Researcher: The target is the lactose/cellobiose-specific IIB subunit of a Clostridium phosphotransferase system: MKIVLVCLNGMSTGDLVNKMNKISIEKNLDLDITGVGYTDIVKEIDGASVILLGPQVKHYIRKVREMAEPKEIPVQIIDHITYGMRNADKVIDLALNIAKK

The starting antibody Fv, numbered sequentially along each chain, is: VH: QVQLQESGAELMKPGASVKLSCKTSGYDLSIAAMEWLKQRPGHGLEWVGEILPLFGKIKYNEKFKGRATFTADTSSNMAYMQLSSLTTEDSAIYYCARESDEGFDDLIYWGQGTSVTVSS VL: DIVMTQSPSSLSVSAGEKVTLSCKSSQSLYSEDEESDFLAWYQQKPGQAPKLLIYGASTQASGVPDRFTGSGSGTDFTLTISSVQAEDLAVYYCQNAYERPTTFGAGTKLELK

Backbone model:
Amino acid sequence: MKIVLVCLNGMSTGDLVNKMNKISIEKNLDLDITGVGYTDIVKEIDGASVILLGPQVKHYIRKVREMAEPKEIPVQIIDHITYGMRNADKVIDLALNIAKK
Amino acid sequence: QVQLQESGAELMKPGASVKLSCKTSGYDLSIAAMEWLKQRPGHGLEWVGEILPLFGKIKYNEKFKGRATFTADTSSNMAYMQLSSLTTEDSAIYYCARESDEGFDDLIYWGQGTSVTVSS
Amino acid sequence: DIVMTQSPSSLSVSAGEKVTLSCKSSQSLYSEDEESDFLAWYQQKPGQAPKLLIYGASTQASGVPDRFTGSGSGTDFTLTISSVQAEDLAVYYCQNAYERPTTFGAGTKLELK
């Protein structure tokens, strides 16, 4: 299952992605977690099961949904508190709850 | 600072084609949608369509589909609208515009407008 | 397409008066996912491009005087000018920013005196 995290730059996403990968290994979830900046999102869209936007790029939600709609990929914003705390468990739960089936 | 500079006024005959330009500065044209709008006296504002190079996305208002063509040259920061098979009803001011970064699809940046006059 | 209906079509008022301009959409502009109304208001003076006044139904754009306020939700929206100034002579448009094609009302022309 491929999870694409979108941020303004790579720094804050990198820490969250690392935490999510550790949880994925610990829980044997077999997740492919990739963090990208907004301008690179099209490089990672193929095979994505879900796209999650950090709060700093939430204003792109409508454009990302329009791009993702023909591929039936759900797009959701990670709430400010979850993202700021790097709460990887909650981000994984969000992704699993909304991912295309 | 974001600026949109449109091409000069055009005087056209029915059946001709016109190509309007919008020179951008202060942002990356490749990543932001360019909106095109038509304003005729007495008819208000009409959306012609948009181009978003980042996602390879072009949308036309159905009223202009088949006659309007959008292109962008991101290396020169130029967006273009070509309108073919002109009639007197195409006489209008045409704007290029860009959405704000607030995520409400509001249009905060506008070119000064290009007047197109179609007469026989 | 979402039809935007503005009223009145024109309005003549004295400086300092409060005015309210109506905008109604044929469909709701409220997004439950984004918990927001996608309605914008513009001011257009003669010979100029439209200027954004209000976005999200009620949020002032940067640099817009406090006398301009937007209100309403769903299908019914209002632009209020609390004390009209001489420089407010313009046509005012509302815009459906909810979906494509984005559509505009026919405008309300504000005249002083």

How does it sit?

Modeller: All structures and binding changes here are computed, and none is confirmed by measurement. The Fv sits on a helical surface. Heavy F55 nestles among target Y38, I41, V42, K63 and M67. Heavy E50 and E99 form salt bridges with target K63, heavy D105 and light E34 with R62, and light D33 with R65.

Researcher: Heavy I31 rests on target T39, and light R100 lies near the like-charged target K63. Is heavy I31V with light R100N expected to increase affinity?

Modeller: No change is expected. V31 still meets T39, and N100 makes no lasting contact. Heavy K59 now approaches K63, perhaps replacing one repulsion with another.

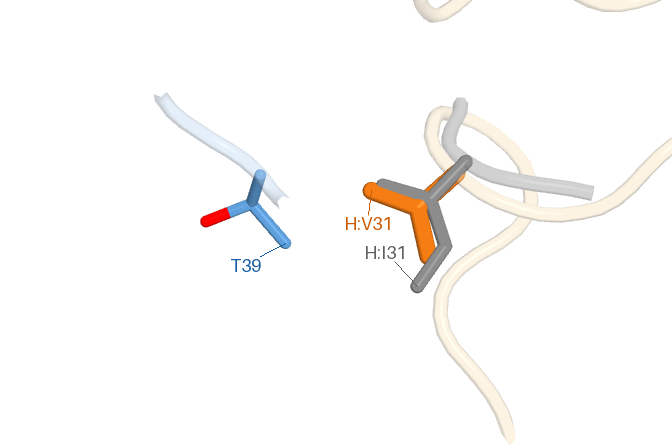
Heavy I31V beside target T39, with the old side chain gray, the new one orange and target residues blue. Here and below, any dashes link polar atoms that lie close in one sampled model; the description keeps to bonds found in a majority of the models.

Researcher: Heavy A33 and E35 only graze target K63. Are heavy A33P and E35Q likely to hurt the interaction?

Modeller: Yes, they likely hurt it badly, and no reliable pose emerges. Such faint contacts don't explain that, though proline might distort the loop.

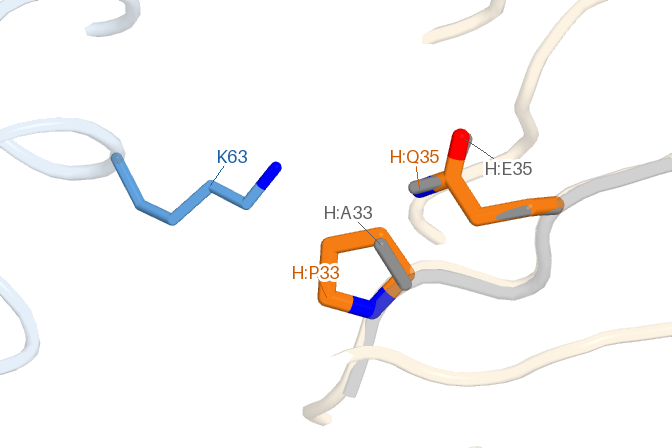
Heavy A33P and E35Q near target K63, overlaid on the earlier pose.

Researcher: Heavy F55 fills the hydrophobic patch, and heavy E99 pairs with target K63. Would heavy F55L with E99Q improve our hit?

Modeller: No, a large setback is predicted, with no dependable placement. Leucine may underfill the patch, but neither substitution is isolated.

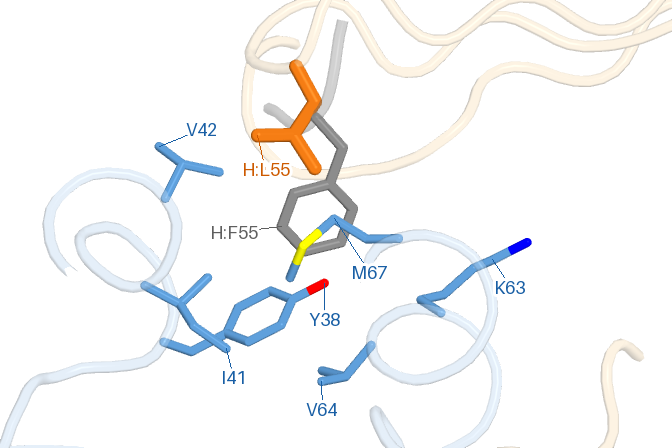
Heavy F55L against target Y38, I41, V42, K63, V64 and M67, overlaid on the earlier pose.

Researcher: Heavy D105 forms a salt bridge with target R62, and light Y98 a backbone hydrogen bond. Summarise the consequence of heavy D105E with light Y98F.

Modeller: Predicted binding is essentially unaltered. Both interactions survive, presumably because glutamate keeps the charge and a backbone bond needs no tyrosine hydroxyl.

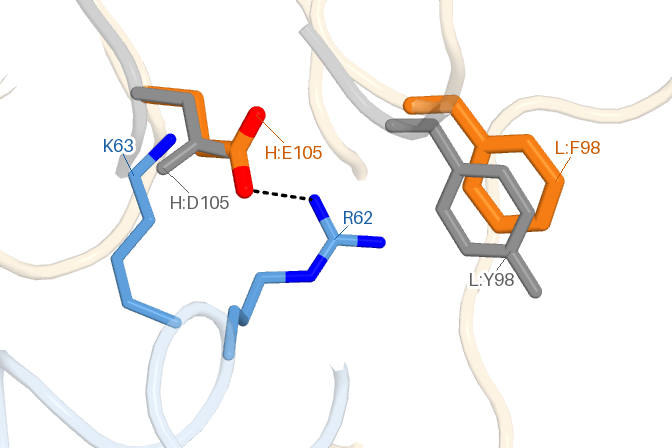
Heavy D105E and light Y98F beside target R62 and K63.

Researcher: Heavy I31 touches target T39, heavy K57 hydrogen-bonds to target E66's backbone, heavy E102 grazes target H59, and light S36 has no steady partner. Is the mutant with heavy I31T, K57L, E102D and light S36E worse?

Modeller: No, it is predicted to be better and becomes the running best. L57 lies against E66, T31 and D102 touch only lightly, and E36 has no steady partner. Leucine's nonpolar contact may help, but the credit can't be divided.

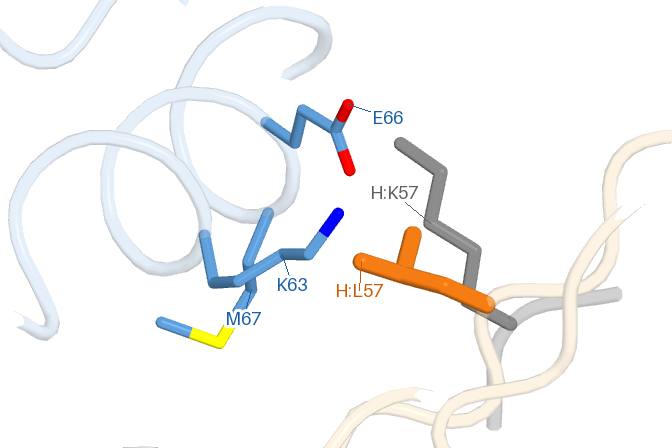
Heavy K57L near target K63, E66 and M67.

Researcher: Light D33 and E34 pair with target R65 and R62. Are light D33Y and E34Y expected to raise affinity?

Modeller: No; a large decrease is expected. Both tyrosines hydrogen-bond to R65 and add packing, but that apparently cannot replace charge pairing with the arginines.

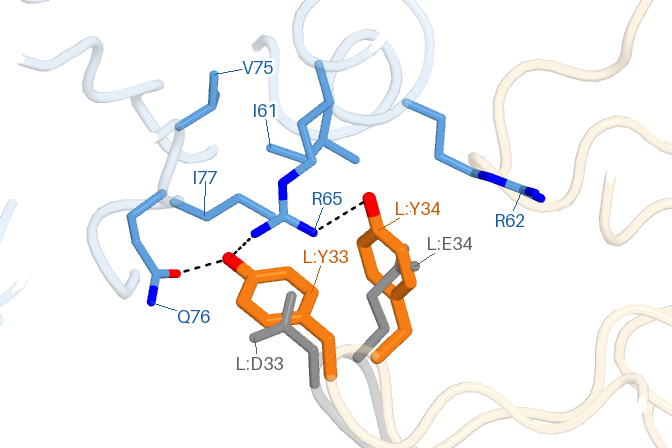
Light D33Y and E34Y among target I61, R62, R65, V75, Q76 and I77.

Researcher: In the running best, heavy E99 only brushes target K63, and light F38 leans on target R62. Is heavy E99Q with light F38L likely to hurt?

Modeller: No, it should actually help, and both carry forward. Q99 hydrogen-bonds to K63, and L38 still meets R62. Heavy D101 and G103 gain backbone bonds to target Y60 and K63, and heavy F104 reaches target H59, though heavy E50 loses its salt bridge. The heavy CDR3 may seat better. This also casts suspicion on F55L in the earlier pairing with E99Q.

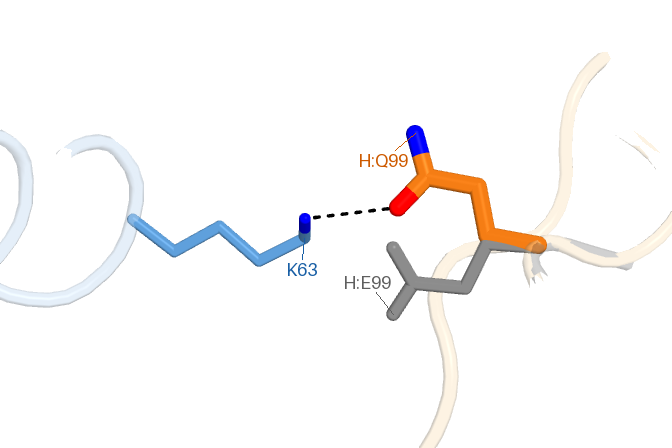
Heavy E99Q beside target K63, with the old binder overlaid on the new pose.

Researcher: Light D33 pairs with target R65, while light E34 now engages target K58, H59, I61 and R62. Would light D33Q with E34D improve on the running best?

Modeller: No, a large setback is predicted. Q33 hydrogen-bonds to R65 without the charge, and D34 keeps only the R62 salt bridge. Both charge and reach probably matter in this loop.

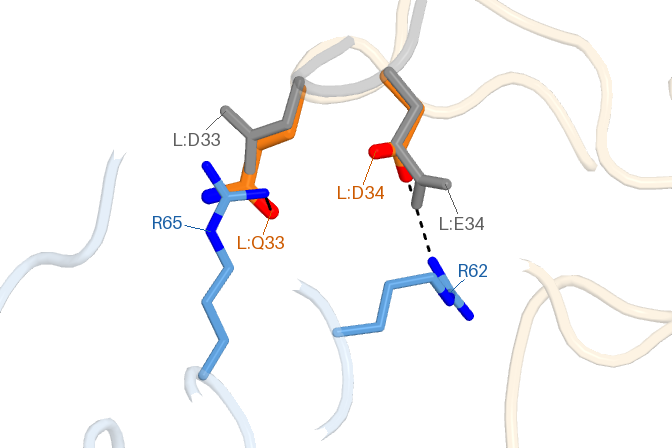
Light D33Q and E34D near target R62 and R65, with the old binder overlaid on the new pose.

Researcher: Heavy L57 touches target E66, heavy D102 skims target H59 and Y60, light E34 spans its four partners, and light E36 meets H59. Summarise heavy L57F and D102N with light E34S and E36H.

Modeller: Reduced binding is predicted. F57 adds contact with target K63 and M67, and N102 remains marginal. S34 and H36 disengage and the heavy CDR3 loses backbone bonds, which plausibly outweighs the added packing.

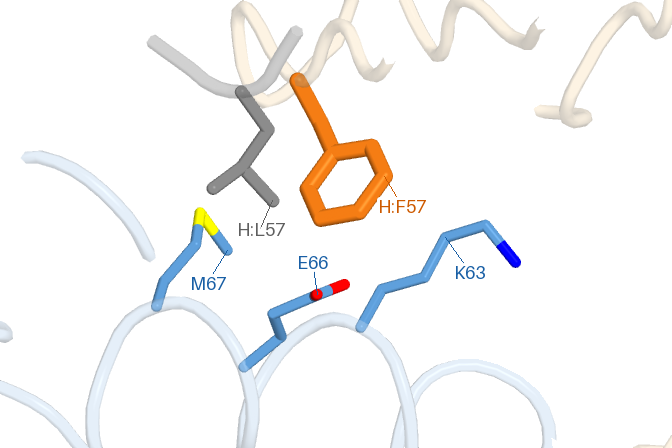
Heavy L57F against target K63, E66 and M67.

Researcher: Light D33 holds target R65, and light Y98 hardly reaches target R62. Is the light D33Y, Y98W mutant worse than the running best?

Modeller: Yes, far worse in the prediction. Y33 contacts target K58, I61, R65 and I77, and W98 makes a backbone bond to R62. Salt bridges disappear at light 33 and heavy K59 and D105, again suggesting that bulk substitutes poorly for charge.

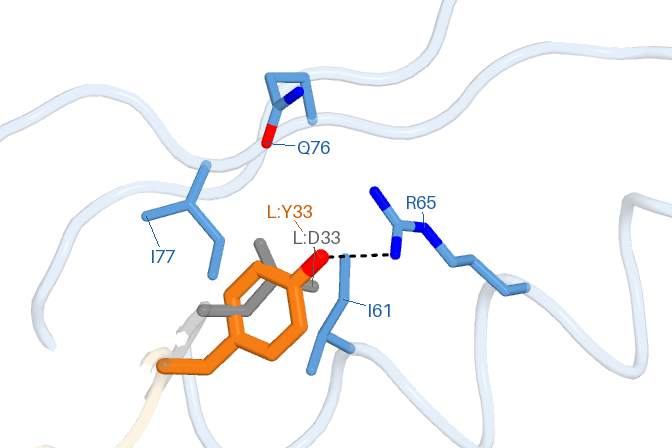
Light D33Y among target I61, R65, Q76 and I77.

Researcher: Heavy L57 meets target E66, heavy G103 bonds through backbone to target K63, heavy F104 rests on target H59, and light E35 pairs with target K58. Should heavy L57F, G103D and F104Y with light E35M increase affinity?

Modeller: No; a steep decrease is expected. The pose shifts, and although F57 touches K63 and E66, the other three lose their partners. Losing glycine's flexibility or glutamate's charge could contribute.

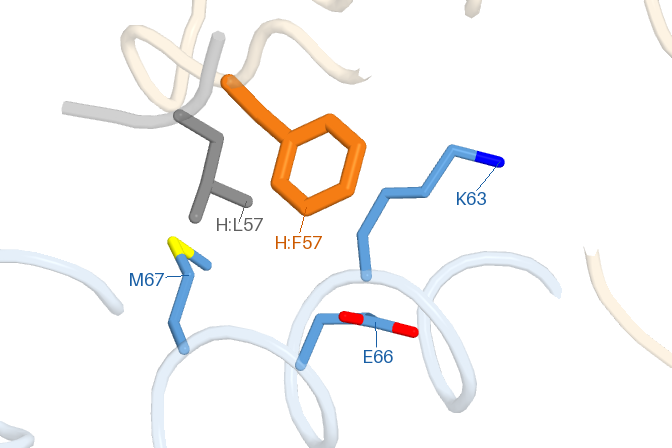
Heavy L57F beside target K63, E66 and M67.

Researcher: Heavy F104 lies against target H59, and light D37 has no stable contact. Is heavy F104R with light D37N likely to weaken the interaction?

Modeller: No, it should strengthen it, making this mutant the running best. R104 keeps the H59 contact and adds a hydrogen bond, which phenylalanine's side chain cannot. That is the likelier cause, though N37, still without a partner, may act indirectly.

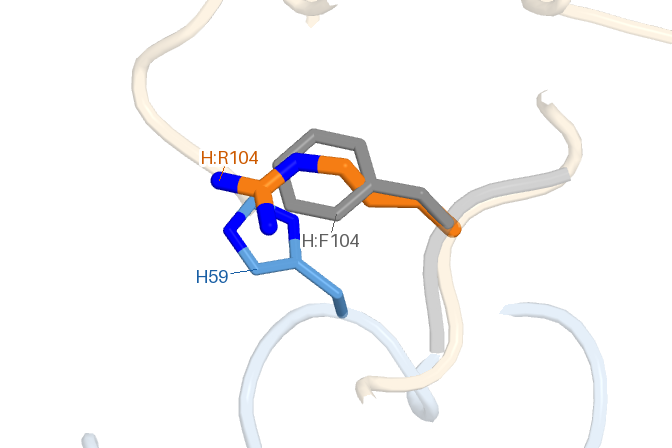
Heavy F104R beside target H59.

Researcher: Heavy L54 covers target Y38 and T39, heavy F55 fills the patch, light E34 grips around target H59, and light Y98 skims target R62. Would heavy L54I and F55E with light E34G and Y98L be an improvement?

Modeller: No, a major setback is predicted. I54 moves to T39 and V42, E55 retains only V42 and M67, G34 keeps just a backbone bond to K58, and L98 disengages. Putting charge in the hydrophobic patch and stripping E34's side chain are both plausible costs.

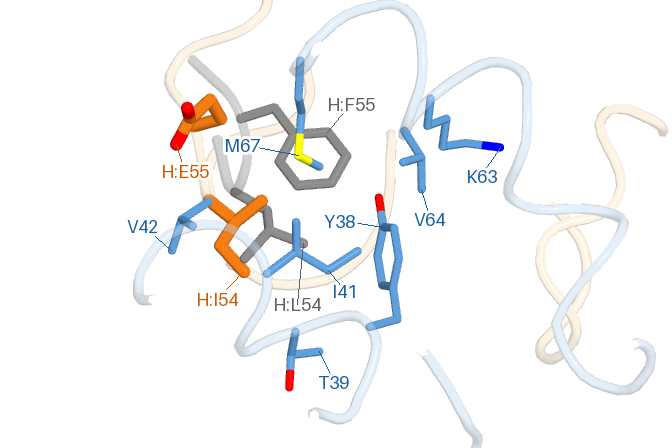
Heavy L54I and F55E near target Y38, T39, I41, V42, K63, V64 and M67.

Researcher: Heavy G103 and R104 bond to target K63 and H59, while heavy D102 grazes H59 and Y60, and light A97 grazes target R62. Summarise heavy D102K, G103T and R104N with light A97D.

Modeller: Modelled binding is reduced. K102 and D97 gain backbone bonds to H59 and R62, and N104 touches K63. However, T103 and heavy Q99 and D105 no longer bond to K63, which may explain the decline.

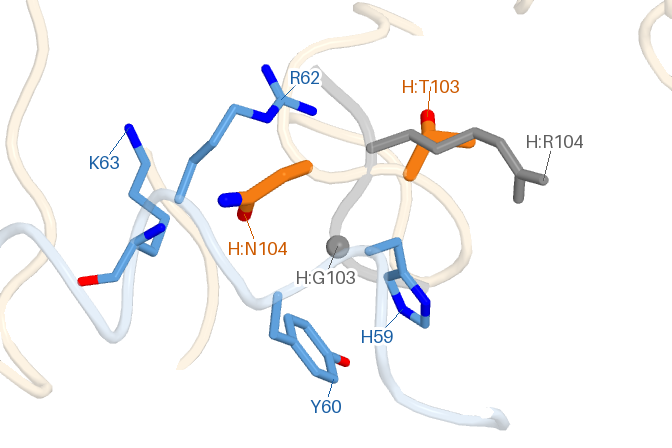
Heavy G103T and R104N near target H59, Y60, R62 and K63.

Researcher: With those same contacts at heavy G103, R104 and light A97, and light E34 still gripping target K58, H59, I61 and R62, is heavy G103R and R104Q with light E34Y and A97Y worse?

Modeller: Yes, it is predicted to be much worse. R103 loses the K63 bond, and Q104 touches H59 without hydrogen bonding. Y34 and Y97 both contact R62, but the light 34 and 35 salt bridges vanish, probably at a cost.

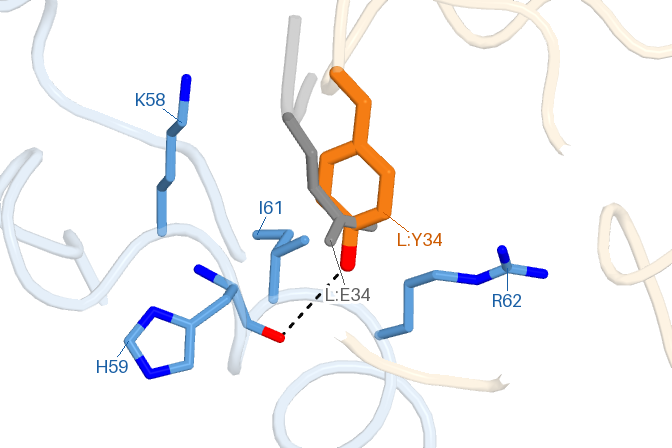
Light E34Y among target K58, H59, I61 and R62.

Researcher: Which design is best overall?

Modeller: The one carrying heavy I31T, K57L, E99Q, E102D and F104R with light S36E, D37N and F38L. It has a confidently modelled interface and is predicted to bind far better than the start: VH: QVQLQESGAELMKPGASVKLSCKTSGYDLSTAAMEWLKQRPGHGLEWVGEILPLFGLIKYNEKFKGRATFTADTSSNMAYMQLSSLTTEDSAIYYCARQSDDGRDDLIYWGQGTSVTVSS VL: DIVMTQSPSSLSVSAGEKVTLSCKSSQSLYSEDEEENLLAWYQQKPGQAPKLLIYGASTQASGVPDRFTGSGSGTDFTLTISSVQAEDLAVYYCQNAYERPTTFGAGTKLELK

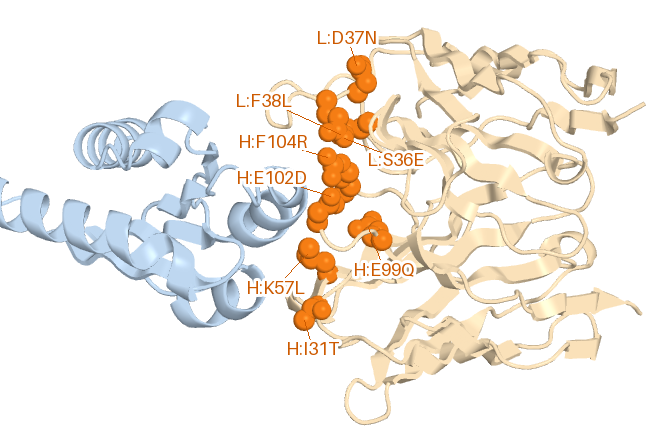
The final complex, with the target pale blue, the binder pale orange and side chains differing from the start as orange spheres.

Researcher: What does this target want from a binder?

Modeller: The predictions favor a hydrophobic anchor beside an acidic loop. Heavy F55, flanked by L54 and L57, covers the patch around target Y38, V42 and M67. Light D33, E34 and E35 pair with target R65, R62 and K58, with E34 long enough to reach H59 too. Heavy D105 pairs with R62 and K63, and heavy K59 with E66. Hydrogen bonding suits heavy Q99 and R104, and glycine suits heavy 103.

They disfavor shrinking or charging heavy F55, replacing light D33 or E34, and enlarging heavy G103, although every such substitution comes with others. Extra aromatic contact does not appear to repay lost salt bridges.